The target is an N-acetyltransferase domain-containing protein from Bacteroidota.

Target sequence: MKPELEHLPLVKNDEKNRFELENNGHLAFIDFEERDSFIALTHTEAAAELAGTGTATALVEKTLHYIEESGKQLMPYCPYVFAFIQKHPEWKRIVSPKFPAYDKL

Starting nanobody, numbered sequentially along the chain: ELQLVESGGGLVQAGGSLTVSCAASGFTFSIYNMGWSRQAPGKERELVAAITRRIVVTYADTVKGRFTISRDNAKNTLYLQMNSLKPEDTAMYYCAASRRRVGKMRLESFDYWGQGTQVTVSG

Predicted structure:
Amino acid sequence: MKPELEHLPLVKNDEKNRFELENNGHLAFIDFEERDSFIALTHTEAAAELAGTGTATALVEKTLHYIEESGKQLMPYCPYVFAFIQKHPEWKRIVSPKFPAYDKL
Amino acid sequence: ELQLVESGGGLVQAGGSLTVSCAASGFTFSIYNMGWSRQAPGKERELVAAITRRIVVTYADTVKGRFTISRDNAKNTLYLQMNSLKPEDTAMYYCAASRRRVGKMRLESFDYWGQGTQVTVSG
């Protein structure tokens, strides 16, 4: 993660059910569904102004650390997060073994 | 031994701004999750904002966009910047701390509380 992004607060928005990261006034977010044992990440979106800034990657990394610390398992339905974990397979440690596409990671 | 001391409260006109602070001592501040709650006269205490040790923040809907929680681990201090204050924000504001595993940030998640600082918004 770029040093300038490490200090940005990740907002967990329980009203809209999304993790949010704002960089230079522009928003990136991951939609989630939370249950007692897992958090499903369903959709990722970033403002066009954030292209090439590393903000979407930072958003994913911060979100995965939160899920790990929560003790819940991850279900990475979102294509962006799914692809991120394929490139960073150490994160499979928090993915639910019941996730339907687990074997494709 | 663990101590949380709030300061910075006072009287402010509606539309104004105020920052309250919480000085922490007697524990390793950087590994604690922190929060602000408030209690208005005749009402139940409510969580206003919370911040984890990894800077994941949550806000009550009534303050989102107006209040900003932050922490300075070098100074062992928690902050709440309050902008666009309303009479409804009048309350005793309490600092809170917990070492527990991150879950939903609720009042029940906090083990330690300060004595509070009064914020009064007139107008």
């Amino acid at each position: 993660m770029k040093p300038e992004l490490e200090h940005l607060p990740l907002v967990k928005n329980d009203e809209k059910n999304r993790f949010e990261l704002e960089n230079n006034g522009h928003l990136a977010f991951i939609d989630f569904e939370e249950r007692d044992s897992f958090i499903a990440l369903t959709h990722t979106e970033a403002a066009a102004e954030l292209a090439g800034t590393g903000t979407a990657t930072a958003l994913v990394e911060k979100t995965l650390h939160y899920i790990e610390e929560s003790g819940k398992q991850l279900m990475p339905y979102c294509p962006y997060v799914f692809a991120f974990i394929q490139k960073h397979p150490e994160w499979k440690r928090i993915v639910s073994p019941k996730f339907p596409a687990y074997d494709k990671l | 031994e663990l101590q949380l001391v709030e300061s910075g409260g006072g009287l402010v006109q509606a539309g104004g701004s105020l920052t309250v602070s919480c000085a922490a001592s007697g524990f390793t501040f950087s590994i604690y999750n922190m929060g602000w709650s408030r209690q208005a006269p005749g009402k139940e205490r409510e969580l206003v904002a919370a911040i984890t040790r990894r800077i994941v923040v949550t806000y009550a809907d009534t303050v989102k966009g107006r209040f900003t929680i932050s922490r300075d681990n070098a100074k062992n201090t928690l902050y709440l910047q309050m902008n666009s204050l309303k009479p409804e924000d009048t309350a005793m504001y309490y600092c809170a701390a917990s070492r527990r595993r991150v879950g939903k940030m609720r009042l029940e998640s906090f083990d330690y509380w300060g004595q509070g600082t009064q914020v009064t918004v007139s107008g």

All structures and all changes in binding described here are computational predictions, and none has been checked by experiment.

The first mutant carries V102K in CDR3 of the binder, and its predicted binding is weaker than that of the starting design. V102 rests against Y66 and E69 on a target helix, whereas the lysine mutant cannot be placed reliably on the target. Although target E69 offers an opposite charge, a long, flexible lysine may fit this spot less well than a compact valine. The starting design remains the running best.

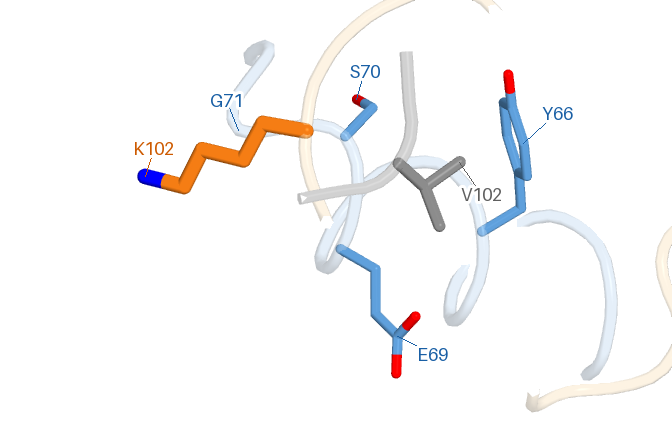
Binder V102K beside target Y66, E69, S70 and G71, with the old side chain in gray, the new one in orange and target residues in blue. Each close-up shows one of several predicted models, with close polar atoms joined by dashes; a bond that most other predictions lack is treated as absent in the text.

R54Y, in CDR2, makes predicted binding much weaker. Binder R54 lies against target H65 and E69 on the same helix and forms a salt bridge with E69. With tyrosine, no dependable bound arrangement emerges. A neutral, rigid ring cannot reproduce the charge pairing and may also be difficult to accommodate, and the mutation is not kept.

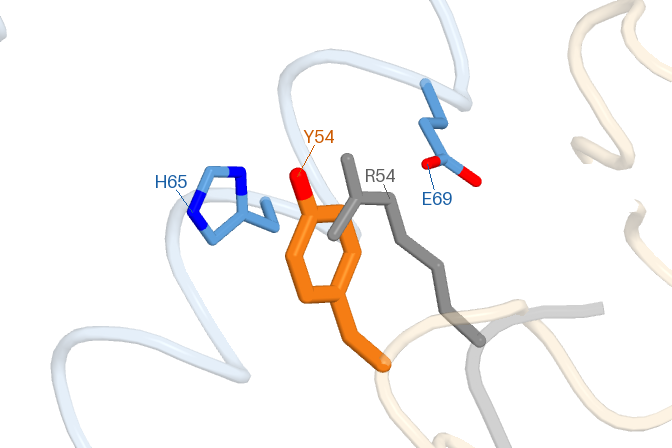
Binder R54Y with target H65 and E69.

With V56L, also in CDR2, predicted binding is much weaker than for the starting design. Binder V56 touches both target L10, on a strand, and target Y66, on the helix. The leucine mutant has no well-defined binding mode. Because leucine is also hydrophobic, the likely difficulty is its extra length or different branching, so valine stays.

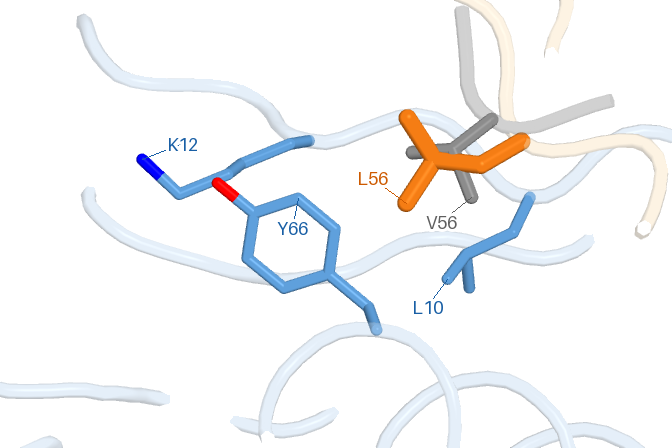
Binder V56L with target L10, K12 and Y66.

The R54H mutant is predicted to bind much more weakly and is set aside. Its position on the target is uncertain, leaving no clear replacement for the arginine's contacts with target H65 and E69. Histidine is shorter than arginine and mostly uncharged at neutral pH, which probably makes it, like tyrosine, a poor partner for the glutamate.

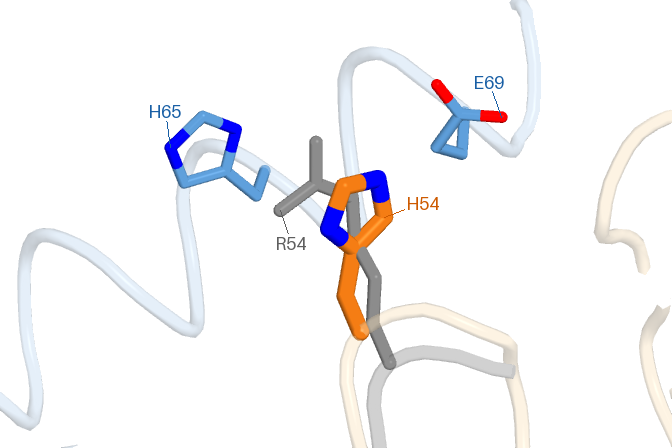
Binder R54H with target H65 and E69.

L107V, in CDR3, gives stronger predicted binding, and this mutant becomes the running best. Neither leucine nor valine at binder position 107 makes a persistent contact with the target. Elsewhere, binder T58 ceases to pack against target K12. These contacts do not explain the improvement, although an indirect effect on the shape of CDR3 is possible.

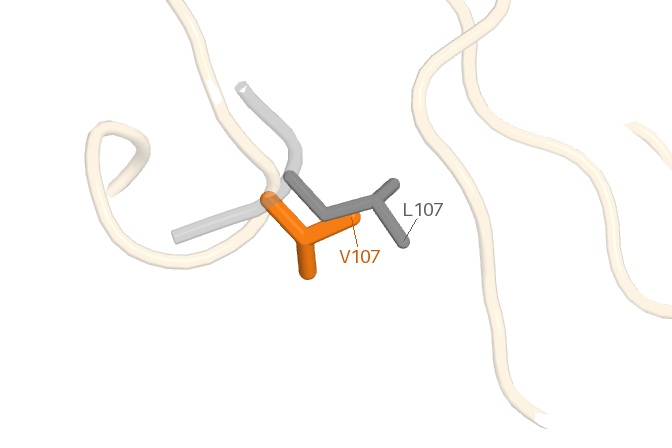
Binder L107V, with no target residue near enough to be drawn.

Adding G103A in CDR3 to the L107V design leaves predicted binding much weaker. Binder G103, whose backbone hydrogen-bonds to target Y66 in the starting design, only grazes that residue in the running best, and alanine instead brushes target E34. Binder V102 loses its packing against target Y66 and E69, and binder D61 its packing against target E15, while binder R101 gains contact with E69. The pattern suggests that the loop shifts, perhaps because it needs the small size or backbone freedom of glycine. G103 is retained.

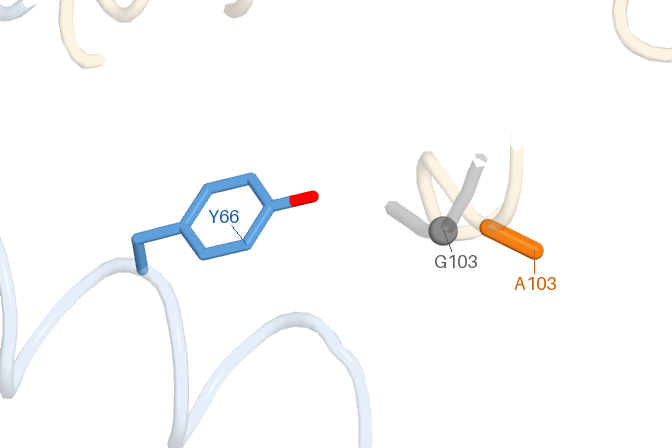
Binder G103A with target Y66.

For V56W, predicted binding is much weaker than for the running best, and the mutation is dropped. The valine's contacts with target L10 and Y66 give way to a complex that cannot be modelled with confidence. Together with V56L, this suggests that the space between the target's strand and helix suits a small hydrophobic side chain and has little room for more.

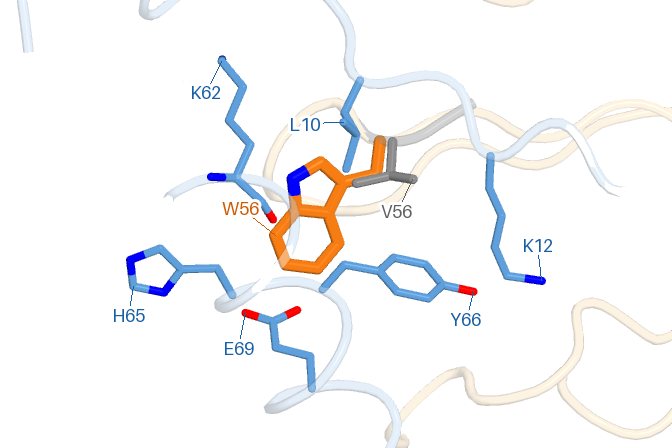
Binder V56W with target L10, K12, K62, H65, Y66 and E69.

I55L, in CDR2, leaves predicted binding essentially unchanged. Isoleucine leans on target P9 and leucine on target H7, while the backbone hydrogen bond to target L10 persists. In CDR3, binder R101 gains contact with target E69, and binder V102 loses contact with target S70. These exchanges appear to balance, and the running best still carries L107V alone.

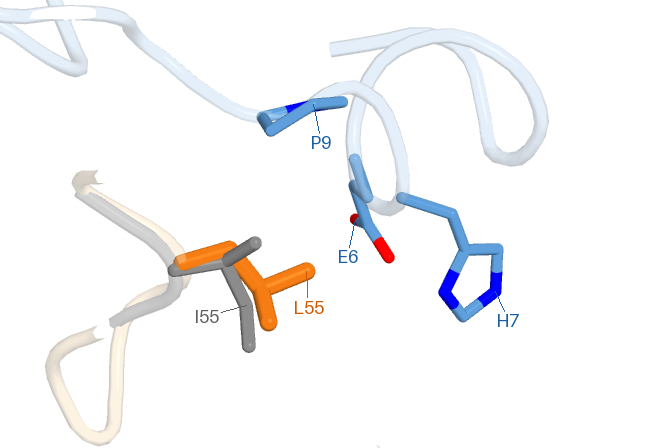
Binder I55L with target E6, H7 and P9.

When V102K is made in the L107V background, predicted binding becomes much weaker. Here the valine sits against target Y66, E69 and S70, whereas lysine makes only a glancing contact with S70 and forms no salt bridge with E69. Binder R101 also loses its contact with target G71. Lysine thus seems to give up packing without gaining a charge partner, and it is again discarded.

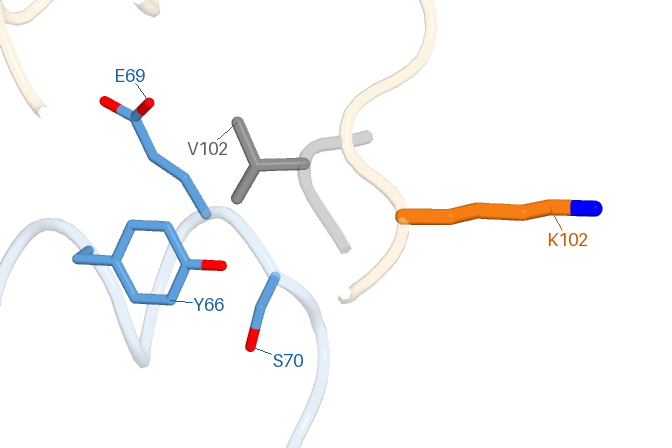
Binder V102K with target Y66, E69 and S70.

R54M weakens predicted binding relative to the running best. Methionine still lies against target E69, but it lacks the arginine's salt bridge and its contact with target H65. Packing is also lost between binder D61 and target E15, and between binder V102 and target S70. A flexible, uncharged chain apparently replaces only part of what arginine supplies, so R54 is kept.

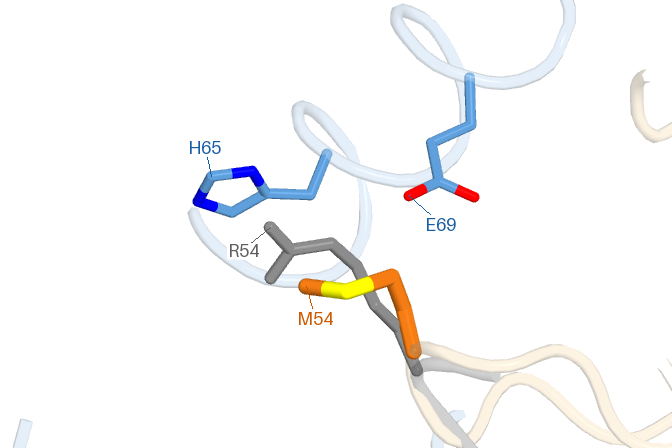
Binder R54M with target H65 and E69.

The CDR2 mutation V57S results in much weaker predicted binding and is not carried forward. Binder V57 packs against target P9 and V11, and its backbone hydrogen-bonds to the backbone of target L10 and K12, as in paired strands. No reliable placement is found for the serine mutant. Serine could in principle make the same backbone bonds, so valine's hydrophobic packing and preference for an extended backbone may be what supports the pairing.

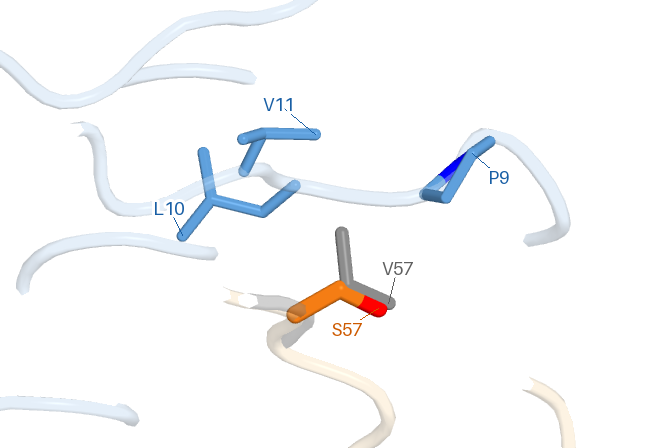
Binder V57S with target P9, L10 and V11.

With R101F in CDR3, predicted binding is stronger, making R101F/L107V the running best. The arginine contacts only target G71, whereas phenylalanine lies across target Y66, E69 and S70. Binder V102 loses its contacts with those same helix residues, and binder K104 gains a salt bridge with target E34. The aromatic ring appears to take over this patch from the neighboring valine and may cover it more effectively, although the new salt bridge could also contribute.

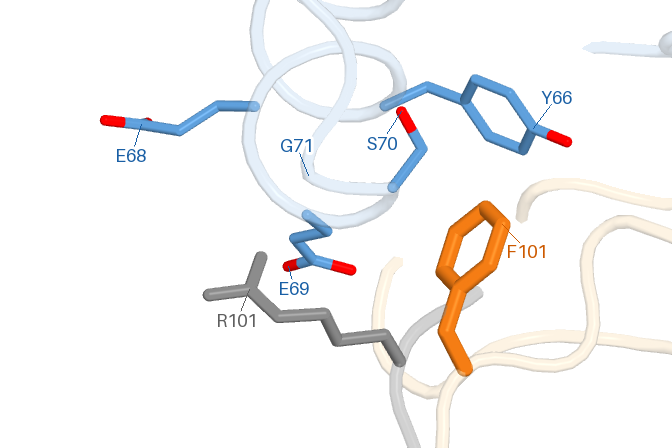
Binder R101F with target Y66, E68, E69, S70 and G71.

R53N, in CDR2, makes predicted binding much weaker than that of R101F/L107V. Binder R53 forms a salt bridge with target E69, which the shorter, neutral asparagine scarcely reaches. The neighboring binder R54 does not seem to compensate, suggesting that both arginines matter even though they share one acidic partner. The running best is unchanged.

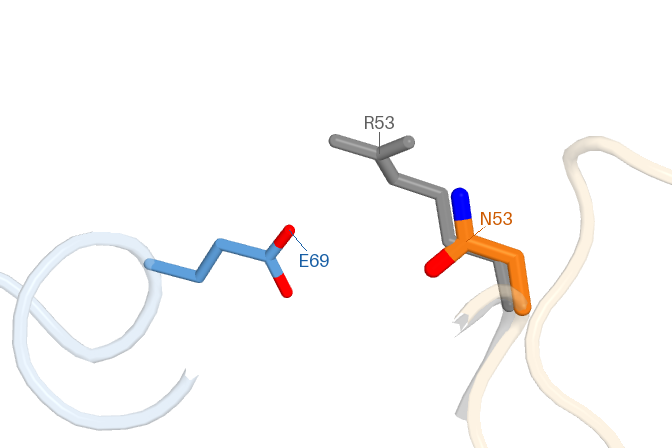
Binder R53N with target E69.

The R54S mutant shows weaker predicted binding and is not adopted. Serine hydrogen-bonds to target E69, in place of the arginine's salt bridge and its packing against target H65 and E69. Loss of positive charge could explain why serine, methionine, histidine and tyrosine all fall short here. The larger penalties for the two rings may reflect their shape, but those mutations are made in the starting design, so the comparison is imperfect.

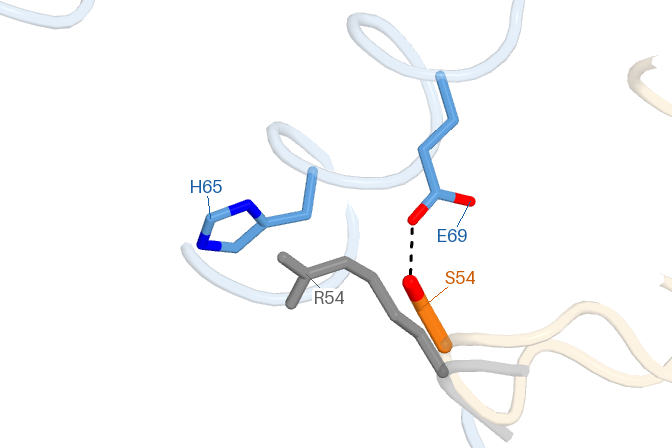
Binder R54S with target H65 and E69.

Introducing I55L into R101F/L107V strengthens predicted binding, and I55L/R101F/L107V becomes the running best. As before, the side-chain contact moves from target P9 to H7, and the backbone hydrogen bond to target L10 remains. The salt bridge between binder K104 and target E34 disappears, so it seems dispensable. The same local exchange makes no appreciable difference before R101F is present, which points to a dependence on background that the contacts do not clearly explain.

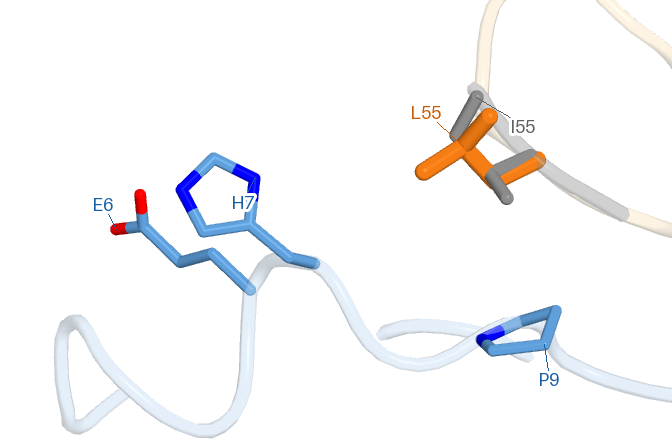
Binder I55L with target E6, H7 and P9.

T58E, in CDR2, gives weaker predicted binding than the running best. Binder T58 only skims target K12 and D14. Glutamate forms a salt bridge with K12 but also brings its negative charge close to D14. That repulsion, perhaps with the cost of stripping water from the charged group, may outweigh the new pairing. Threonine is retained.

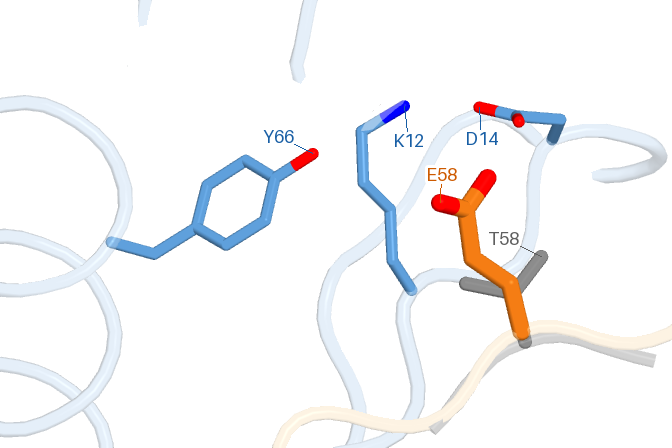
Binder T58E with target K12, D14 and Y66.

The best design overall is I55L/R101F/L107V. Its predicted binding is much stronger than that of the starting nanobody, and its interface is modelled with confidence.

Final sequence: ELQLVESGGGLVQAGGSLTVSCAASGFTFSIYNMGWSRQAPGKERELVAAITRRLVVTYADTVKGRFTISRDNAKNTLYLQMNSLKPEDTAMYYCAASRRFVGKMRVESFDYWGQGTQVTVSG

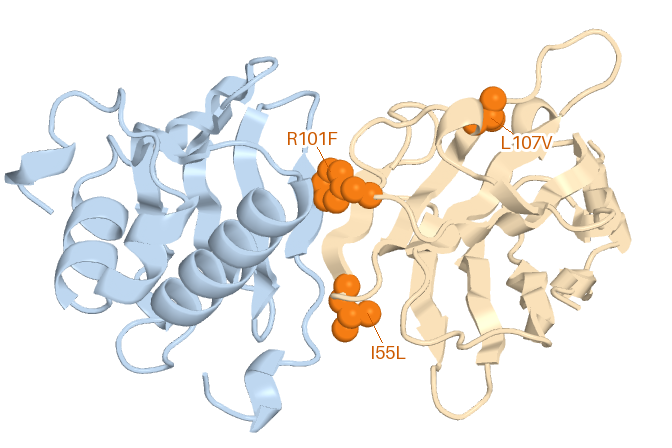
The final complex, with the target in pale blue, the binder in pale orange and the side chains changed by I55L/R101F/L107V as orange spheres.

The predictions favor a binder that pairs with the target strand at L10 to K12 while covering the helix at H65 to S70. CDR2 carries most of this interface. Arginine is preferred at binder positions 53 and 54, where both form salt bridges with target E69. Valine suits position 56, against target L10 and Y66, and position 57, where packing on target P9 and V11 accompanies the backbone hydrogen bonds. Binder position 55 accepts isoleucine or leucine, with leucine favored once F101 is present. In CDR3, the predictions favor phenylalanine at 101 against target Y66, E69 and S70, glycine at 103, and valine at 107, although the last has no lasting contact with the target.

By the same predictions, the binder changes to avoid are removal of the positive charge at 53 or 54, a larger side chain at 56, serine at 57 and, at least while position 101 is arginine, lysine at 102 or alanine at 103. Glutamate at 58 is also disfavored, plausibly because the target places acidic D14 beside the K12 with which it pairs.